The target is a metal-dependent phosphohydrolase from Kordiimonas: MVNTVNTSPEGTETTEEARRNRWCEAFGSFENNIMVYNDLCTRMSSEGRYYHTMDHIDELLALAEAANITDKWFHAAIWFHDAVYHPGAKNNEEFSARLAGKAMPVLGMEGDEQAKTMAAIRATRTHKTHDKDIQLFLDADMAILGAGRERYKRYAADIRQEFSHIGDWRYGLGRRRFLKSCLKRKAIFLTPWFNRKFEAMARANIQAELKGF

The starting design is a 68-residue minibinder: MKLTPKERRRIAVALLLSQDLDENVFRGDNFVIRIIRIGDDDDDDDSSIFRVTLYSDDDEKTVIVRVN

Structure prediction before any mutation:
């Protein structure tokens, strides 16, 4: 089922209307829930974001639908995992997890859902986990590597732009180190659905970038 | 200065979501809340002091809030 097509009879929802509707369907439309949503919109629209925007959230929500992942903790992790983002900062994931932990009781999601969401967000720092469910989230977050070549190129350019304060040599060193580390893994994607769908293209995209396209 | 129960709830949510920031702005249909960190309590590492300004209609209210 396409998650965004159930619009009014007068026409197609705007991207912003559809995004807000997805939020409200998942978490509710009370004023406090909308305050959380508006804060996330503000954070994700801050200057210096080119890849880590609401479009990234939309892409992950589409992946969750395609993979049939309906768990509320997974969806919460999508919305919150990049909410605190300063390129190159060491604590982005921890502060995003803490924000999620504070916001989820406002959304009525205390306890196990809250803890699992925070754990999933924290796991994006190292991309390592022993939790099979959290591994699905880590794979979803990495799925951009296996996108079609033109989308991959836009992602790579957007990430470069986010690090525009870093010179080409230093950026290139870090970027190549990351890409080579992905290729050294036996599998970039550890869960069956994501591996089948994205592994081959991800390896092709990374090799192409390392060669300079 | 008196805050209605609704205004108190709005401010509480805004403060909860702003702990990682020196300032933040929340926009609702009929209100704006601006939050500015103005200090930390030296005796409590988890304590922060915020100036909170609520704008609603043509009204403006400012309160100082300690968050532990």
């Amino acid at each position: 089922m396409v998650n965004t097509v159930n619009t009014s009879p007068e026409g197609t929802e705007t991207t912003e209307e559809a995004r807000r509707n997805r939020w409200c369907e998942a978490f509710g439309s009370f004023e406090n829930n909308i305050m959380v949503y508006n804060d996330l919109c503000t954070r994700m629209s801050s200057e210096g974001r080119y890849y880590h925007t609401m479009d990234h959230i939309d892409e992950l929500l589409a992946l969750a639908e395609a993979a049939n992942i309906t768990d509320k903790w997974f969806h919460a992790a999508i919305w919150f995992h990049d909410a605190v983002y300063h390129p190159g900062a060491k604590n982005n994931e921890e502060f995003s997890a803490r924000l999620a932990g504070k916001a989820m009781p406002v959304l009525g999601m205390e306890g196990d859902e809250q803890a699992k969401t925070m754990a999933a967000i924290r796991a994006t720092r190292t991309h390592k986990t022993h939790d099979k469910d959290i591994q699905l989230f880590l794979d979803a977050d990495m799925a951009i590597l296996g996108a079609g070549r033109e989308r991959y190129k836009r992602y790579a350019a957007d990430i470069r732009q986010e690090f525009s304060h870093i010179g080409d040599w230093r950026y290139g060193l870090g970027r190549r180190r990351f890409l080579k580390s992905c290729l050294k893994r036996k599998a970039i994607f550890l869960t069956p659905w994501f591996n089948r769908k994205f592994e081959a293209m991800a390896r092709a995209n990374i090799q192409a970038e390392l060669k300079g396209f | 200065m008196k805050l209605t129960p609704k205004e108190r709830r709005r401010i509480a949510v805004a403060l909860l979501l702003s702990q990682d920031l020196d300032e933040n702005v929340f926009r609702g249909d009929n209100f704006v809340i601006r939050i500015i960190r103005i200090g930390d309590d030296d005796d409590d590492d988890d304590s922060s002091i915020f100036r909170v300004t609520l704008y609603s209609d043509d009204d403006e209210k400012t309160v100082i809030v300690r968050v532990n």

The site is mostly helical. The binder's first helix lays Val13 against target Asn32, Met35 and Val106, Leu17 against Val36 and Ala103, and Leu16 against Lys102. Binder Phe26 and Phe31 also cover Met35. Around this largely nonpolar patch, binder Arg10 and Asp20 form salt bridges with target Glu31 and Arg43, respectively, while the binder's first strand hydrogen-bonds to Asn38 and Asp39.

All structures and outcomes here are computed, with each edit's effect inferred from a predicted interface and never measured. Edits are always to the binder, and the template is the best design so far.

## Mutant 1: positions 14 and 17

With leucine in place of Ala14 and tryptophan in place of Leu17, predicted binding is sharply reduced. Leu17 had rested on target Val36 and Ala103, while Ala14 only grazed Met35. No reliable pose emerges, possibly because the larger side chains keep the helix from seating. The starting design remains the template.

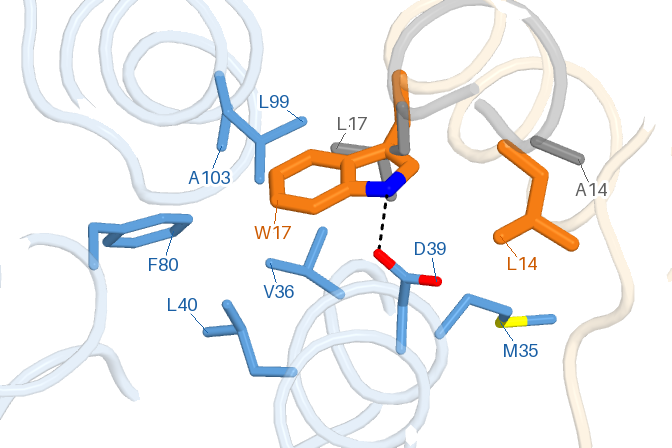
Tryptophan in place of Leu17 and leucine in place of Ala14, with old side chains gray, new ones orange, and target residues including Met35, Val36 and Ala103 blue. Each close-up shows one of several predicted models, with close polar atoms joined by dashes; some don't hold up in repeat predictions, and the text doesn't count them.

## Mutant 2: positions 17, 19 and 31

Glutamate in place of Leu17, aspartate in place of Gln19 and isoleucine in place of Phe31 are expected to make a much weaker binder. The original residues met target Val36, the edge of Lys102, and Met35, respectively; the mutant cannot be placed with confidence. Burying a charge at position 17 is a plausible cause, though it is not tested alone.

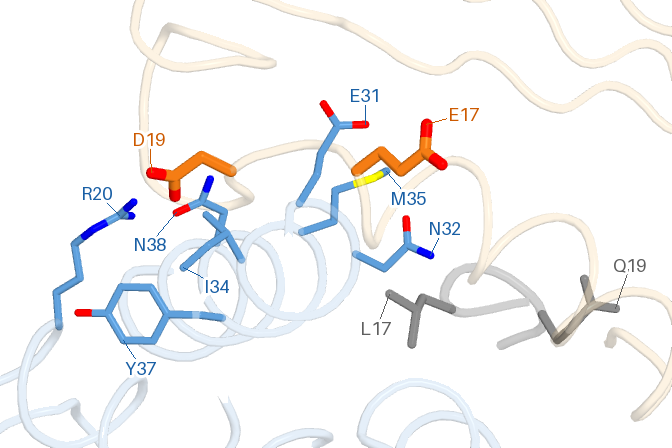
Glutamate in place of Leu17 and aspartate in place of Gln19, overlaid on the template's pose, with target residues including Glu31, Met35 and Asn38.

## Mutant 3: positions 13, 14 and 21

This mutant has phenylalanine in place of both Val13 and Ala14, plus tryptophan in place of Leu21. The modelled interaction gets far weaker. Val13 had fitted among target Asn32, Met35 and Val106, and loop residue Leu21 lay against Arg43. The pose is now uncertain, which suggests too much added bulk.

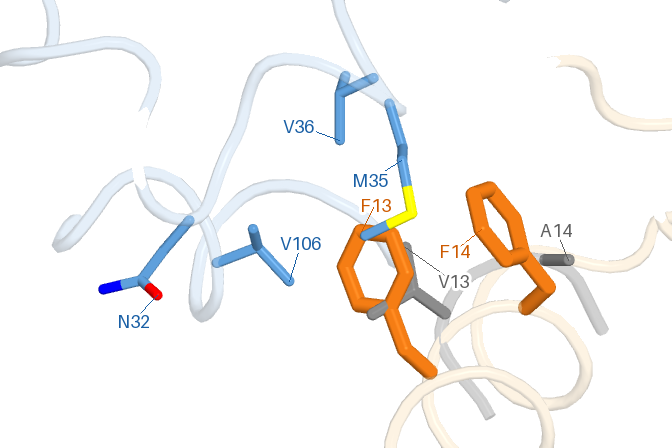
Phenylalanine in place of Val13 and Ala14, beside target Asn32, Met35, Val36 and Val106.

## Mutant 4: positions 6 and 10

Isoleucine in place of Lys6 together with lysine in place of Arg10 is predicted to be damaging. Arg10 had lain against target Glu31 and paired with its charge, while Lys6 hardly reached it. Lysine at position 10 keeps the charge but may be a poor substitute for arginine's broad, hydrogen-bonding guanidinium group. There is no dependable pose to check this against.

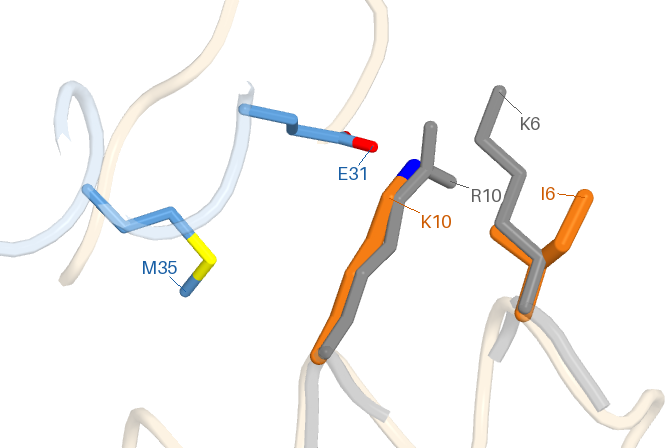
Lysine in place of Arg10 and isoleucine in place of Lys6, near target Glu31 and Met35.

## Mutant 5: positions 6, 14 and 16

With tyrosine in place of Lys6, tryptophan in place of Ala14 and glutamine in place of Leu16, the design is predicted to bind far more weakly. Of the old residues, only Leu16 made substantial contact, with target Lys102. The new contacts are unresolved, but a polar group there or crowding near target Met35 could be responsible.

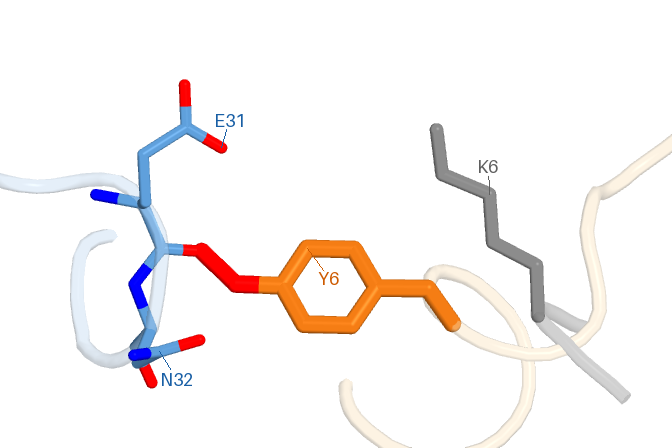
Tyrosine in place of Lys6, near target Glu31 and Asn32.

## Mutant 6: positions 6, 16 and 24

Next come histidine in place of Lys6, lysine in place of Leu16 and aspartate in place of Asn24. Predicted binding is reduced, and no convincing pose remains. Repulsion is a reasonable guess: lysine arrives beside target Lys102, and aspartate replaces a hydrogen-bond partner of target Asp39.

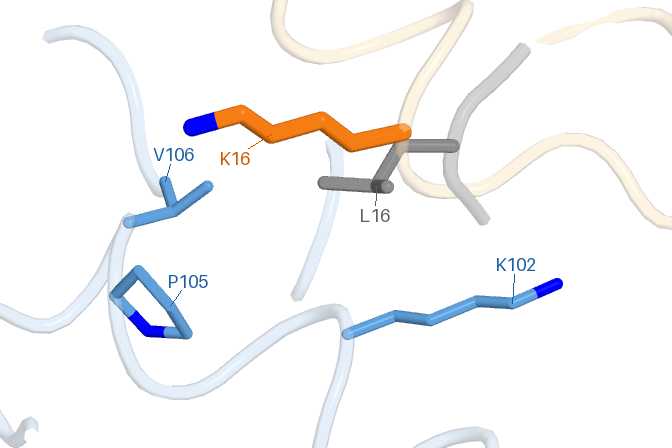
Lysine in place of Leu16, near target Lys102, Pro105 and Val106.

## Mutant 7: positions 16, 24 and 26

With isoleucine in place of Leu16, histidine in place of Asn24 and valine in place of Phe26, predicted binding is improved. Ile16 still leans on target Lys102. On the strand, His24 keeps the hydrogen bond to target Asp39 and adds packing against it, while Val26 retains Met35 but gives up Asp39. Histidine's ring may suit that acidic neighbour better than phenylalanine's did, though no single edit can be credited.

Elsewhere, binder Leu17 trades target Ala103 for Met35, Val13 loses Asn32, and Arg10 loses its salt bridge. All three edits enter the template.

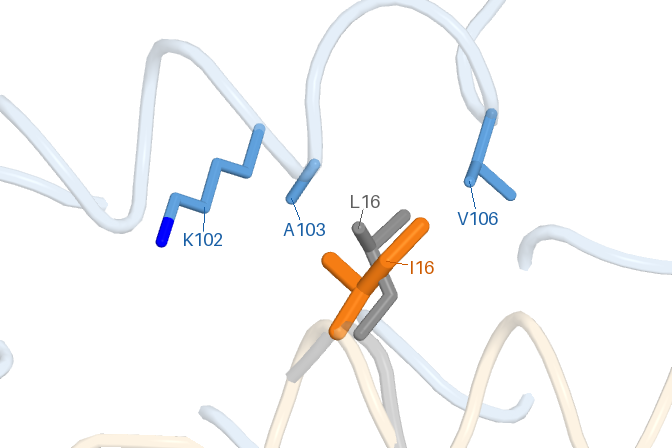
Isoleucine in place of Leu16, beside target Lys102, Ala103 and Val106.

## Mutant 8: positions 14 and 16

Tyrosine in place of Ala14 and tryptophan in place of Ile16 make the modelled interaction much weaker. The template's contact with target Lys102 and light touch on Met35 give way to an uncertain pose. Again, large rings seem hard to accommodate on this helix.

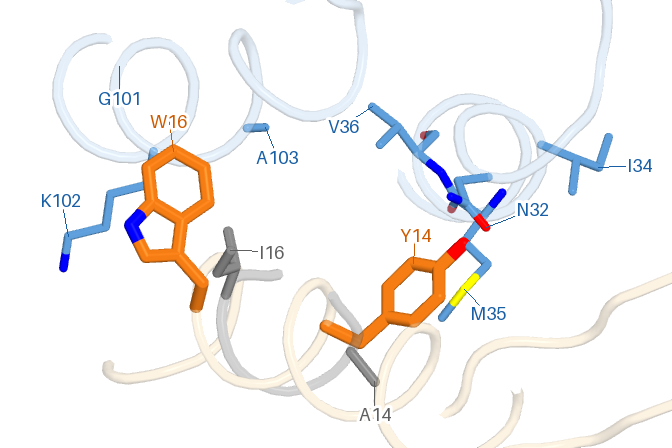
Tryptophan in place of Ile16 and tyrosine in place of Ala14, overlaid on the template's pose, with target residues including Met35 and Lys102.

## Mutant 9: positions 20, 31 and 32

Asparagine in place of Asp20, valine in place of Phe31 and threonine in place of Val32 leave predicted binding essentially unchanged. The salt bridge to target Arg43 and the ring's contact with Met35 disappear, and binder position 32 has no lasting contact either way. Binder Ile33 now settles against Met35, perhaps compensating. These edits are not kept.

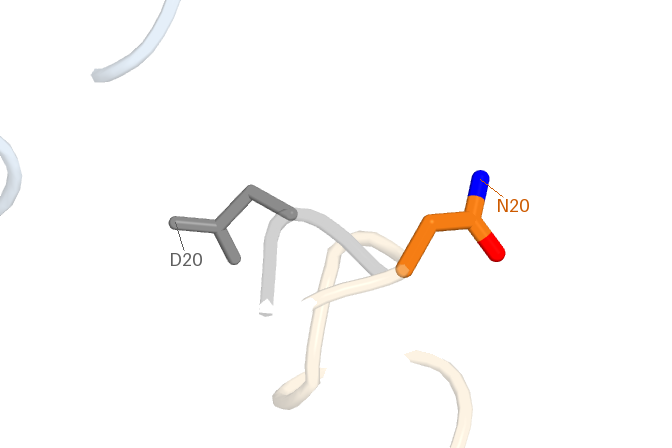
Asparagine in place of Asp20, with the old binder overlaid on the new pose and no target residue close enough to draw.

## Mutant 10: positions 29, 31 and 33

The combination of threonine in place of Asp29, arginine in place of Phe31 and valine in place of Ile33 is predicted to be very damaging. Position 29 still only brushes target Ile34. Arg31 loses the contact with target Met35, although Val33 packs there. Mutant 9 tolerated a similar exchange, so contacts alone do not explain the drop; a charge near the nonpolar patch may contribute.

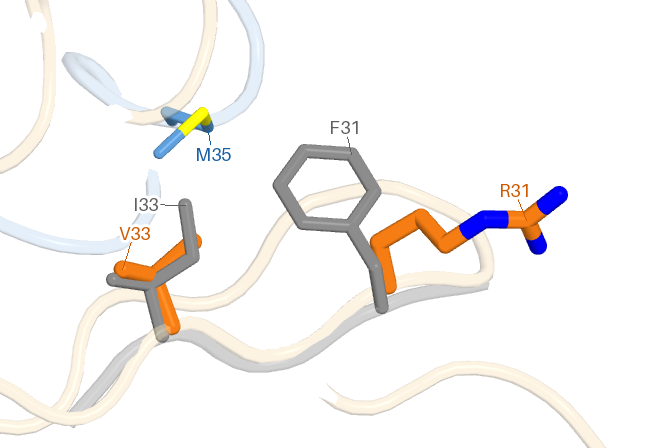
Valine in place of Ile33 and arginine in place of Phe31, with target Met35.

## Mutant 11: positions 6 and 23

With arginine in place of both Lys6 and Glu23, the design is predicted to bind more tightly. Arg6 forms a salt bridge with target Glu31, where lysine had no stable contact. One helical turn along, Arg10 regains its packing and salt bridge with the same glutamate. Binder Val13 recovers target Asn32, while Leu17 leaves Met35.

The paired arginines plausibly anchor the helix. Position 23 has no persistent contact before or after, but its charge reversal could also matter. Both edits join the template.

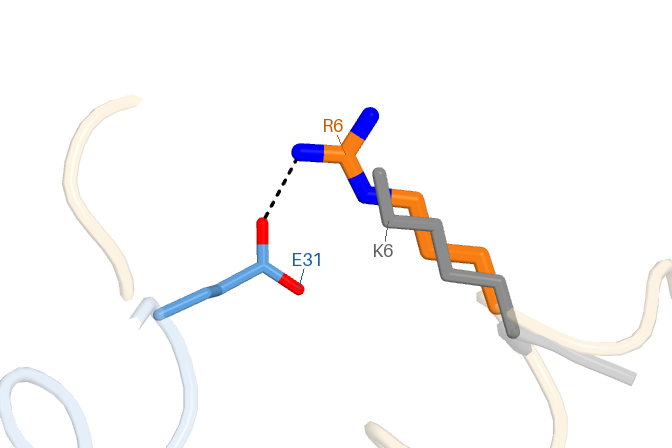
Arginine in place of Lys6, with target Glu31.

## Mutant 12: positions 16, 24 and 27

Carrying tyrosine in place of Ile16, tryptophan in place of His24 and valine in place of Arg27, this mutant is expected to be a far weaker binder. The replaced residues had engaged target Lys102, Asp39 and Asn38, respectively. No trustworthy pose results, so crowding by the larger rings is only a possibility.

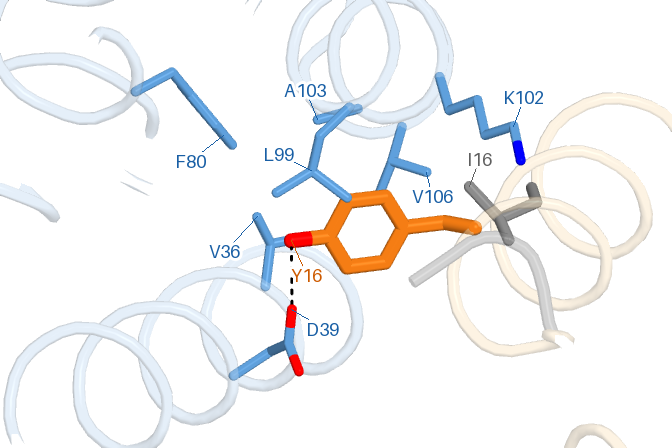
Tyrosine in place of Ile16, with target residues including Leu99, Lys102 and Ala103.

## Mutant 13: positions 21, 26 and 27

Here the edits are phenylalanine in place of Leu21, alanine in place of Val26 and methionine in place of Arg27. Predicted binding falls steeply. Phe21 makes fuller contact with target Arg43, and Met27 preserves the backbone hydrogen bond to Asn38. However, Ala26 scarcely reaches target Met35, His24 stops packing against Asp39, and Arg10 and Phe31 stop packing against Glu31.

Alanine may be too short to support the strand. New packing by binder Arg6 on Glu31 and Leu17 on Met35 apparently cannot compensate.

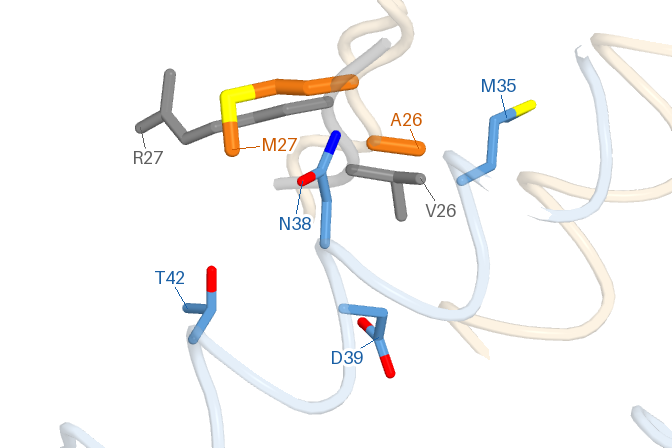
Methionine in place of Arg27 and alanine in place of Val26, beside target Met35, Asn38, Asp39 and Thr42.

## Mutant 14: positions 17, 20 and 29

With histidine in place of Leu17, glutamine in place of Asp20 and tryptophan in place of Asp29, the modelled interaction gets much weaker. Leu17 had contacted target Val36 and Asp39, and the aspartates had paired with target Arg43 and Arg20. The mutant has no well-defined pose. Since mutant 9 tolerated losing Asp20, the other edits look the likelier causes.

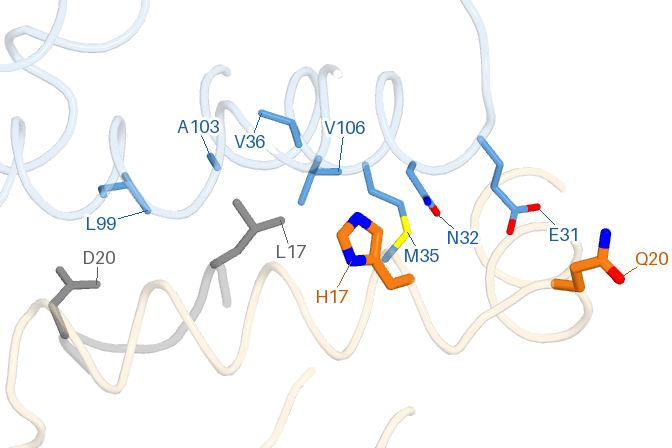
Histidine in place of Leu17 and glutamine in place of Asp20, overlaid on the template's pose, with target residues including Met35, Val36 and Ala103.

## Mutant 15: positions 6, 19 and 31

Glycine in place of Arg6, leucine in place of Gln19 and glutamate in place of Phe31 reduce predicted binding. Leu19 maintains contact with target Lys102, but the other new residues make no lasting contact. The salt bridges from positions 6 and 10 to target Glu31 vanish, and Val13 loses Asn32. This nearly reverses the contact gains of mutant 11, although the new glutamate may also repel the target's. The template stays.

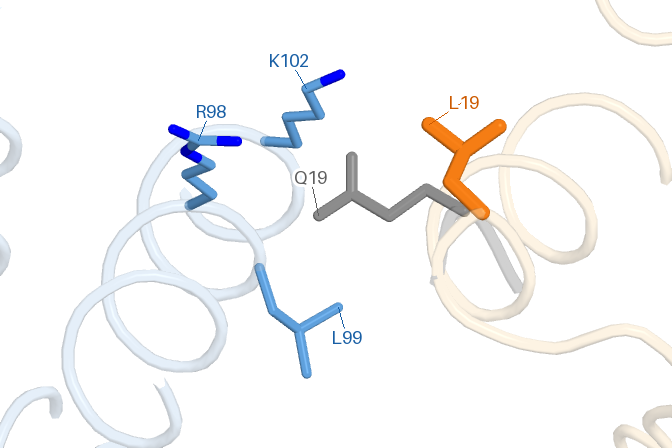
Leucine in place of Gln19, near target Arg98, Leu99 and Lys102.

## What the predictions favor

The best design is mutant 11, which carries Arg6, Ile16, Arg23, His24 and Val26. Its interface is confidently modelled, and it is predicted to bind far more tightly than the start.

Its sequence is: MKLTPRERRRIAVALILSQDLDRHVVRGDNFVIRIIRIGDDDDDDDSSIFRVTLYSDDDEKTVIVRVN

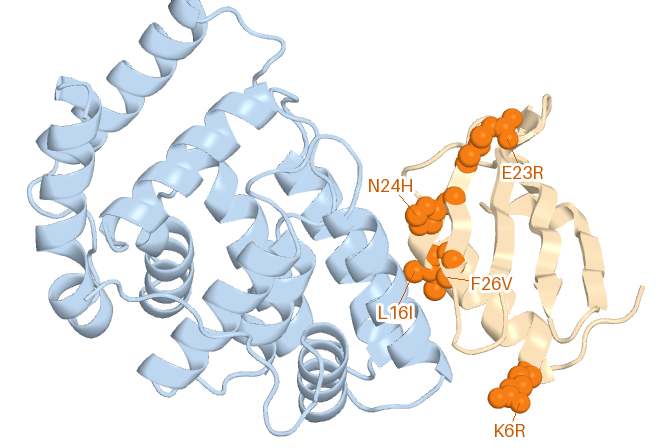
The final complex, with the target pale blue, the binder pale orange and side chains that differ from the start as orange spheres.

The predictions favor modest aliphatic side chains at binder positions 13, 16, 17 and 26, covering target Met35, Val36, Val106 and Lys102, with a small alanine at 14. Around them, they favor arginines at 6 and 10 facing target Glu31, histidine at 24 against Asp39, and a backbone hydrogen bond from 27 to Asn38. Binder Asp20 and Asp29 pair with target arginines, though Asp20 appears dispensable.

The edits to avoid appear to be large rings at 13, 14, 16 and 17, polar residues at 16 and 17, a charge at 31, an acid facing target Asp39, and shrinking 26 to alanine. Every mutant combines edits, so these preferences remain inferences from groups of changes.